# Minibinder variants against an Activator of Hsp90 ATPase homologue

The target is the Activator of Hsp90 ATPase homologue 1/2-like C-terminal domain-containing protein from Actinomycetes.

Target sequence: MEIGSISRTYDGRVALRFERSFPHPPEKVWRVLTDPQHLRAWFPADVEFALTPGATLEFRSTQEQTRRFGLPEGHTSMGSVLTVRPARILEYLWDTDVLHWELTPDGSGGCWLTLTHTTDDEEDALAHGAAWHAGFEVVEAQLEERPVDWSIWDRAAELSTHYQGSSG

Starting binder sequence: VRRRLGEGITLRELAAEYVRTRPRTVIFAFRDEDGTRPLYAVRVPDGFEYLLSDPQLLALEFVAAALEARQ

All structures and effects on binding described here are computed predictions, presumably reasonable but not measured.

## 1. L58V

The L58V variant is predicted to bind much more strongly than the starting design. In the binder's second helix, L58 lies against target residues P44, W94, H128 and W153. Valine keeps all but W153, while binder F62 gains target I152 and binder Y40 loses its hydrogen bond to target H75. The shorter side chain may let the helix settle better against this largely aromatic surface. The variant becomes the template, the best design so far, on which further substitutions are made.

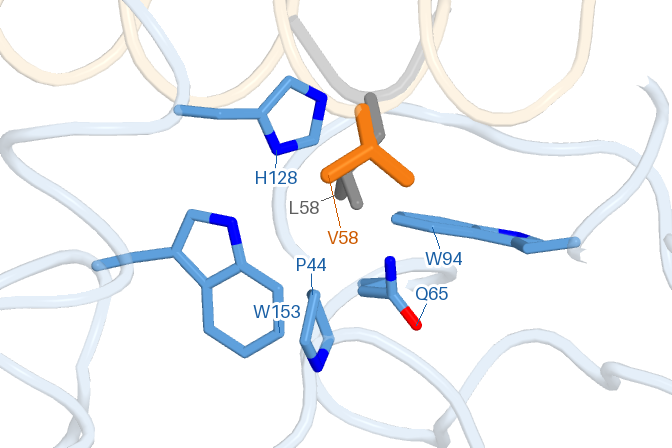
L58V with target P44, W94, H128 and W153, showing the old side chain in gray, the new one in orange and target residues in blue. These views use one predicted model apiece and draw its polar contacts as dashes; the text counts only contacts that most of the models share.

## 2. R22E

The predicted interaction between the target and the R22E variant suffers greatly. In the template, the binder's loop residue R22 donates a hydrogen bond to the backbone of target R68. Glutamate cannot act as that donor, which may explain the loss, although the variant has no reliable placement on the target to inspect.

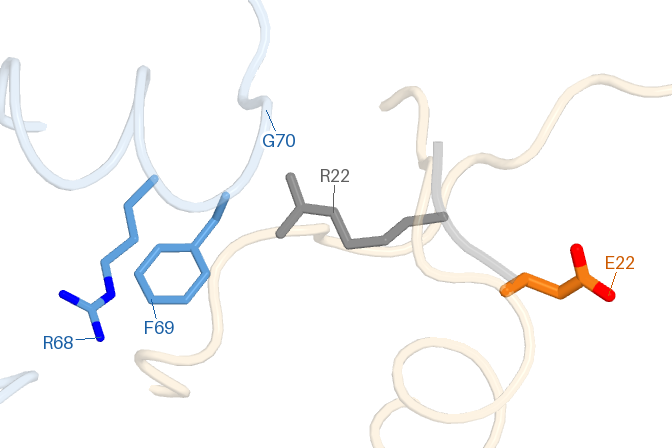
R22E laid onto the template's pose, beside target R68, F69 and G70.

## 3. F62K

If the binder is given F62K, it is expected to bind the target far worse. F62 projects from the binder's second helix into a hydrophobic patch made of target P44, A131, I152, W153 and A156. No convincing complex is predicted with lysine, presumably because burying a charge among these residues is costly.

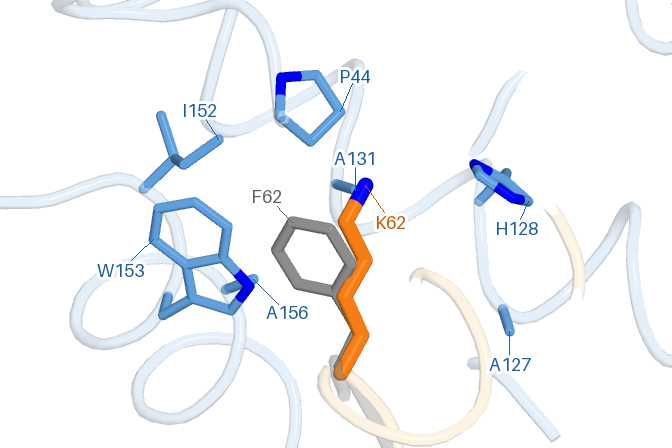
F62K superimposed on the template's pose, among target P44, A131, I152, W153 and A156.

## 4. P55H

For the P55H variant, predicted binding is much weaker than the template's. Near the start of the binder's second helix, P55 rests against target W94, D95 and D97, and its backbone hydrogen-bonds to target H128. The variant's position on the target is uncertain. Proline plausibly provides both a compact contact surface and a rigid start to the helix, which histidine would not.

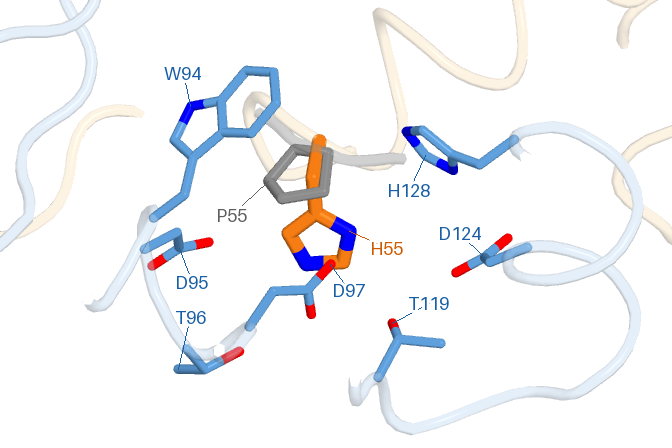
P55H with target W94, D95, D97 and H128.

## 5. Q56D

The Q56D variant is predicted to bind much less strongly. Q56, in the binder's second helix, only grazes target D124, and the variant cannot be placed with confidence. So slight a contact does not explain the result, but a new negative charge beside the target's acidic E123 and D124 could be repulsive.

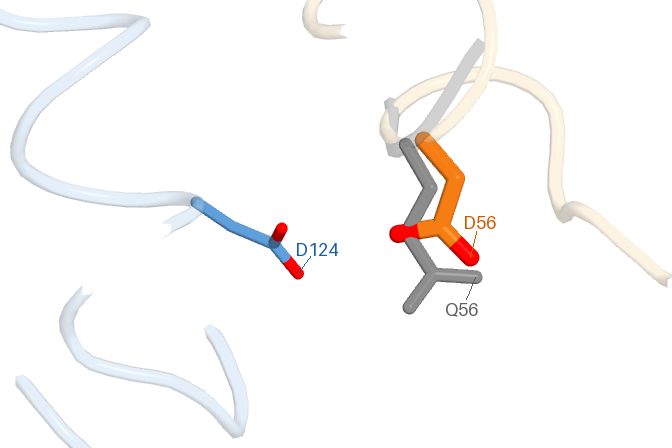
Q56D laid onto the template's pose, next to target D124.

## 6. D54R and A59R

The modelled interaction between the target and the variant with D54R and A59R suffers severely. Both positions are in the binder's second helix. D54 contacts target S77 and hydrogen-bonds to W94 and, through its own backbone, to D95. Binder A59 lies just within reach of target D124, A127 and H128. No dependable binding arrangement emerges. The arginines may be too bulky despite the acidic surroundings, but neither can be blamed alone.

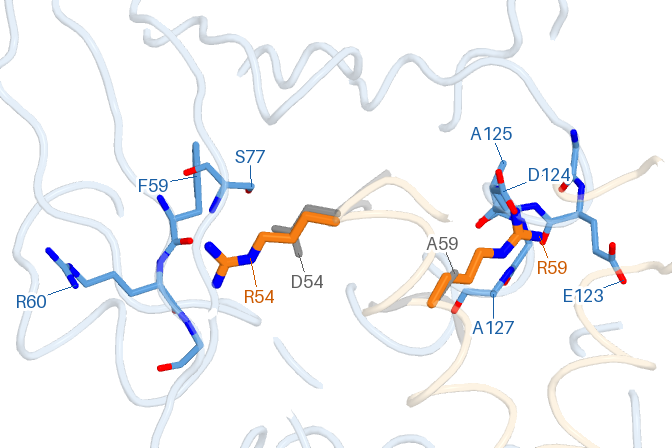
D54R and A59R overlaid on the template's pose, near target F59, S77, D124 and A127.

## 7. I27K and V58Q

Given I27K and V58Q, the binder is expected to bind the target far worse. I27, on its second strand, sits against target L71 and P72, whereas lysine merely brushes P72. Glutamine at binder position 58 keeps target P44 and W94 but loses H128. Binder Y40 regains its hydrogen bond to target H75, while binder R22, P38 and F62 lose target R68, M78 and I152, respectively. Both substitutions put polar groups into greasy contacts, so either could be responsible.

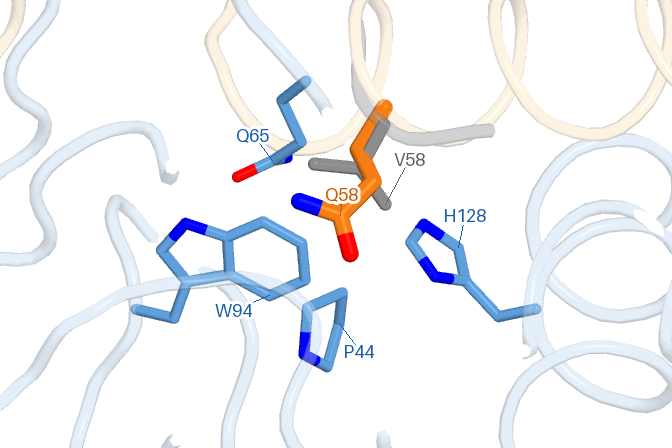
V58Q with target P44, Q65, W94 and H128.

## 8. R37F and Y40F

The variant assessed here carries R37F and Y40F, and its expected binding is far weaker than the template's. The binder's loop residue R37 forms a salt bridge with target D95, while phenylalanine finds no lasting partner. On the binder's third strand, position 40 stays against target H75 without its hydroxyl, but nearby P38 loses target M78. The missing salt bridge is a plausible cause, though the substitutions are not tested separately.

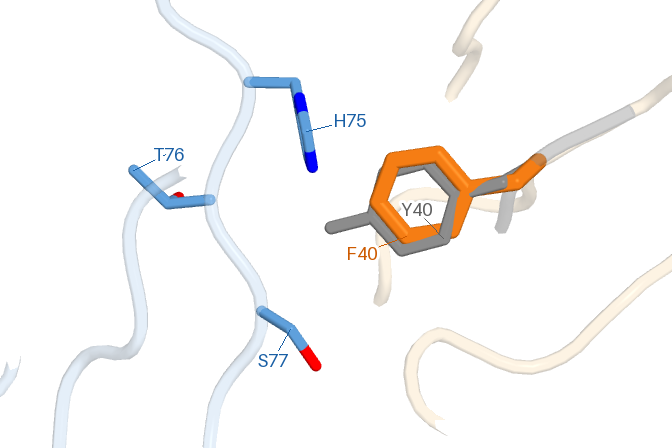
Y40F with target H75, T76 and S77.

## 9. D54N

The D54N variant is predicted to bind much less strongly. Like aspartate, asparagine touches target S77 and W94 and makes a backbone hydrogen bond to target D95. However, the hydrogen bond to W94 disappears, as does the contact between binder P38 and target M78. One reading is that a polar group enclosed here is costly unless it has a hydrogen-bond partner. The template still carries only L58V.

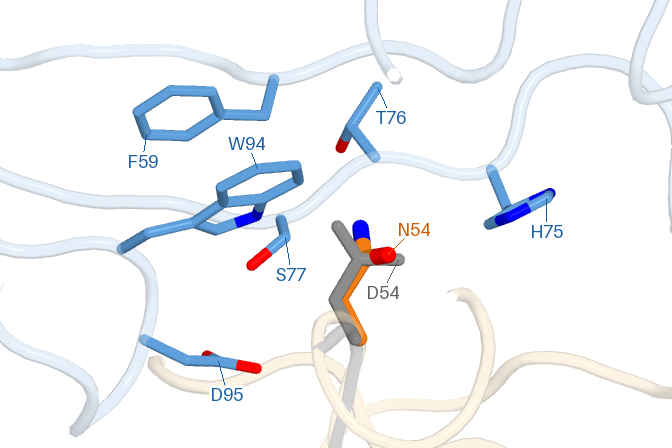
D54N with target H75, S77, W94 and D95.

## 10. F30A and D54G

With F30A and D54G, the predicted interaction with the target benefits. F30, on the binder's second strand, has no consistent target contact, and alanine only skims target H75. Glycine gives up the hydrogen bonds of binder D54 and retains just a light touch on target S77 and W94.

The contacts do not explain the gain. Glycine, unlike asparagine, leaves no polar side chain to satisfy, but removing the ring at position 30 could also matter. Both substitutions enter the template.

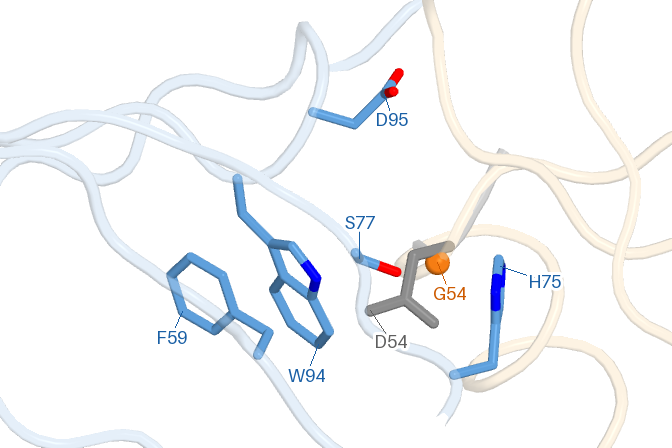
D54G with target F59, S77, W94 and D95.

## 11. Y18V and E61F

If the binder receives Y18V and E61F, it is expected to bind about as well as the template. In its first helix, Y18 touches target F69 and hydrogen-bonds to that residue's backbone, and valine does neither. In its second helix, E61F trades a hydrogen bond to target Q65 for broader packing across Q65, F69, L71 and W153.

Binder R70 gains a hydrogen bond to target S160, while binder R22 loses target R68 and binder F62 loses target P44 and I152. The gains and losses may cancel, and neither substitution is kept.

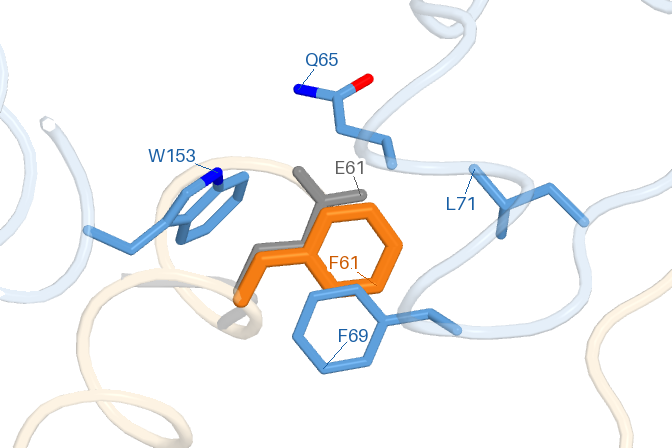
E61F with target Q65, F69, L71 and W153.

## 12. F62Y

For the F62Y variant, computed binding is roughly on par with the template's. Tyrosine keeps the contacts with target P44, A131, W153 and A156, losing only I152. The patch seems to tolerate a hydroxyl on an aromatic ring much better than the charge of lysine. The template is unchanged.

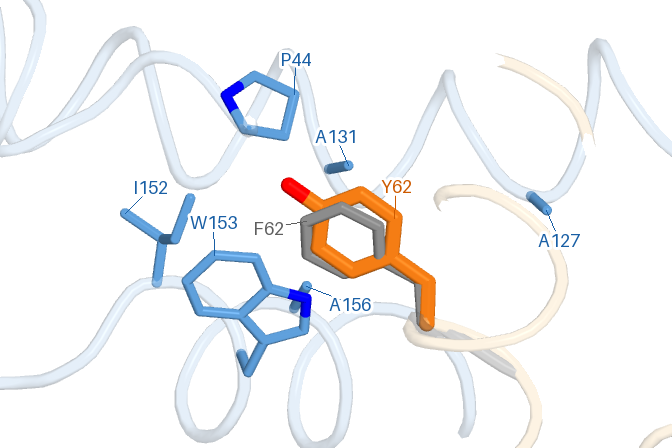
F62Y with target P44, A131, I152, W153 and A156.

## 13. F28Y and F62V

The variant with F28Y and F62V is predicted to bind more strongly. Position 28, on the binder's second strand, only grazes target P72 with either ring. Valine at position 62 keeps target W153 and A156, gives up P44, A131 and I152, and picks up A127.

Along the same helix, binder Q56 gains a hydrogen bond to target D124, and binder V58 and A65 reach target W153 and F69, respectively. Binder L11 loses its backbone hydrogen bond to target E123, and binder P55 loses target D95. The smaller side chain may let the helix reseat, though F28Y could contribute too. Both substitutions join the template.

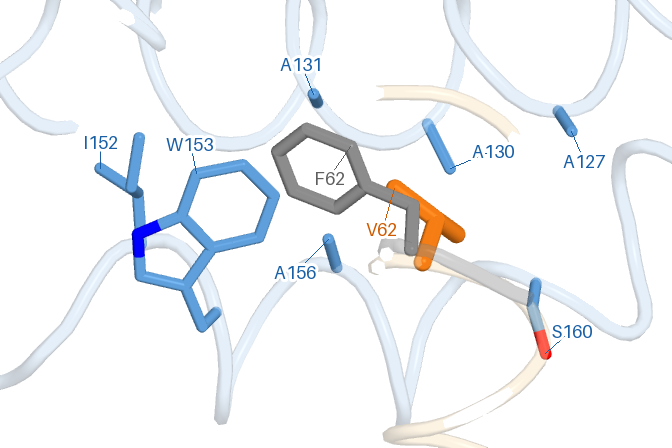
F62V with target A127, A131, W153 and A156.

## 14. Y18F and R70M

The modelled interaction between the target and the variant with Y18F and R70M is essentially unaffected. Binder position 18 exchanges its hydrogen bond to the backbone of target F69 for packing against that residue, which may compensate, while binder A65 loses touch with it. At the end of the binder's second helix, R70 has only marginal contact with target T161 and Q164, and methionine has none that persists. Neither substitution is carried forward.

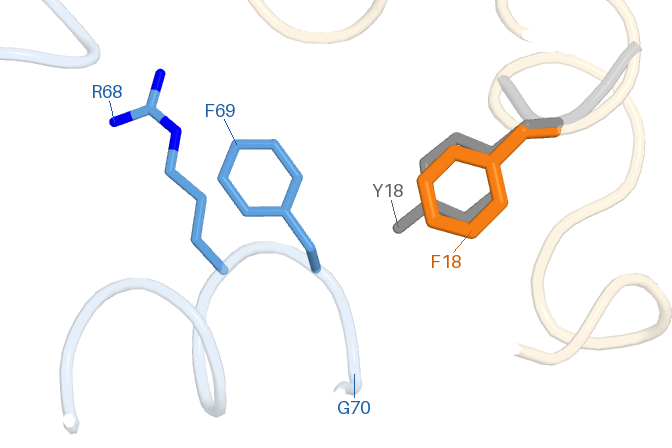
Y18F with target R68, F69 and G70.

## 15. G54M and A64V

Given G54M and A64V, the binder is expected to bind much as the template does. Where glycine makes little contact, methionine reaches target F59, R60, S77 and W94. Valine at position 64, in the second helix, firms up a faint contact with target F69.

Binder L11 and A30 gain backbone hydrogen bonds to target E123 and H75, and binder I27 gains target P72. In exchange, binder Q56 loses its bond to target D124, and binder E61 and V62 lose packing against target Q65 and A156. A flexible nonpolar side chain apparently fits at position 54, but the pair brings no clear advantage and is not kept.

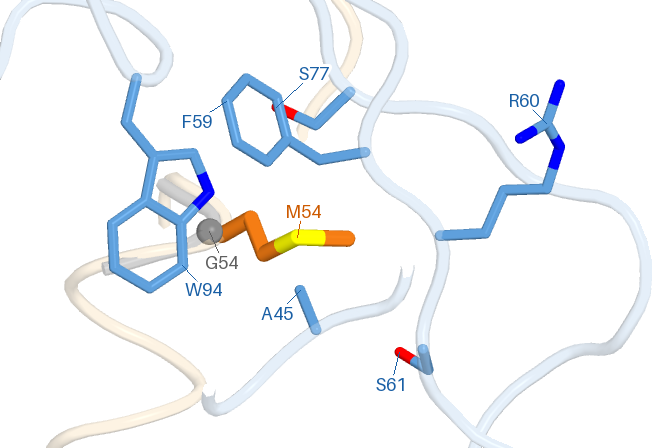
G54M with target F59, R60, S77 and W94.

## 16. R12Q and L57D

This variant carries R12Q and L57D, and its predicted binding is far weaker than the template's. In the binder's first helix, R12 makes a backbone hydrogen bond to target E123, and in its second helix L57 leans on target L71. The variant yields no trustworthy complex. Aspartate would put a charge into a leucine-to-leucine contact, and glutamine removes a positive charge near an acidic stretch of the target, so both may hurt.

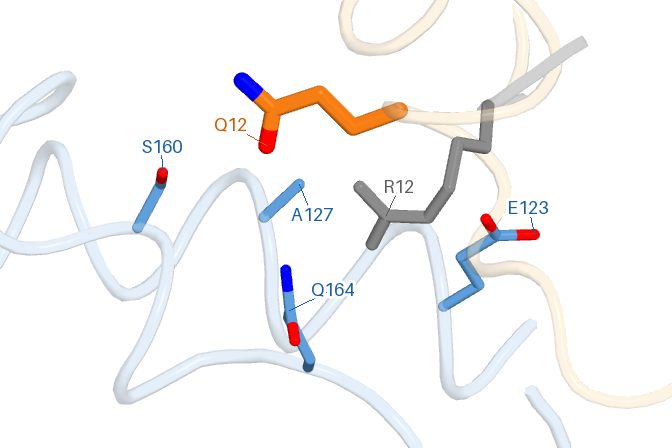
R12Q laid onto the template's pose, with target E123, A127, S160 and Q164.

## 17. A29E and P55Y

The variant with A29E and P55Y is predicted to bind much less strongly. On the binder's second strand, glutamate keeps the contact of A29 with target H75 and adds P72. Tyrosine at position 55 spreads over target D97, H117, T119, D124 and H128 and hydrogen-bonds to the backbones of D124 and A125.

However, proline's contact with target W94 and its backbone bond to H128 are gone, and binder A65 loses target F69. Together with P55H, this suggests that large rings replace proline poorly even when they add contacts, although A29E may share the blame.

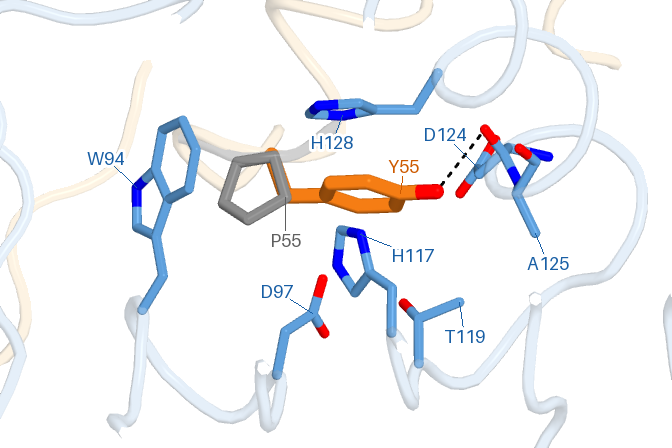
P55Y with target W94, D97, H117, D124 and H128.

## 18. Y28E and V58L

With Y28E and V58L, the expected interaction with the target changes little. Binder position 28 remains at the fringe of target P72. Leucine keeps valine's contacts with target P44, W94, H128 and W153 and adds A131. Binder L11 regains its backbone bond to target E123, while binder Q56 loses its bond to target D124, and binder E61 and V62 lose packing against target Q65 and W153.

Leucine fares far worse than valine in the starting design, where binder position 62 is phenylalanine. The smaller V62 may now leave it room, though the other substitutions cloud the comparison. The template stays as it is.

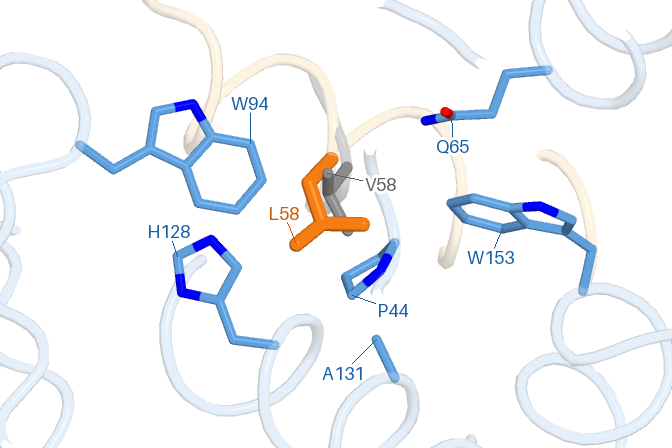
V58L with target P44, W94, H128, A131 and W153.

## What the predictions favor

The best design overall is variant 13, which carries F28Y, F30A, D54G, L58V and F62V and is predicted to bind far better than the starting design.

Final binder sequence: VRRRLGEGITLRELAAEYVRTRPRTVIYAARDEDGTRPLYAVRVPDGFEYLLSGPQLVALEVVAAALEARQ

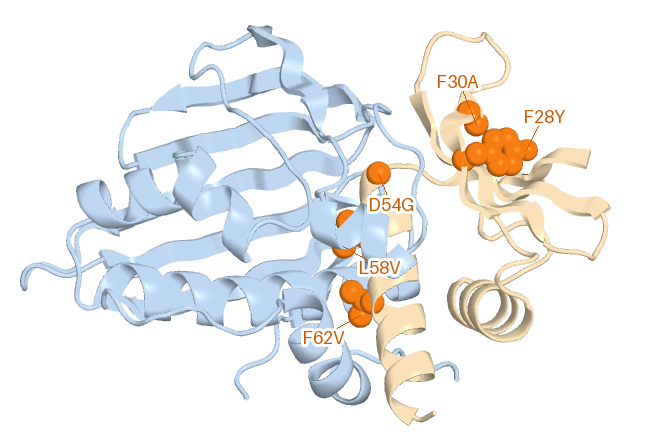
The whole final complex, with the target in pale blue, the binder in pale orange and side chains that differ from the start as orange spheres.

The binder's second helix carries most of the modelled interface. The predictions favor proline at position 55, against target W94 and H128, and hydrophobic side chains at 58 and 62, around target W153. The best design has valine at both. With one of them valine, leucine at 58 or an aromatic ring at 62 also appears workable. Position 54 accommodates glycine, methionine or a hydrogen-bonded aspartate, whereas asparagine is strongly disfavored. Glutamine suits position 56 beside target D124, and leucine appears to suit 57 beside target L71.

Around this helix, the predictions favor keeping binder R22 for the backbone of target R68. Paired substitutions give less certain support to binder I27 against target L71 and binder R37 opposite target D95. Binder positions 18, 28, 61, 64 and 70 are more permissive in the combinations tried.

The changes to avoid are charged or strongly polar side chains at the hydrophobic contacts, acidic residues at binder positions 22 and 56, large rings at 55, and arginines at 54 and 59 together. Overall, the predictions favor a compact, mostly nonpolar helix face, and extra contacts alone do not ensure better predicted binding.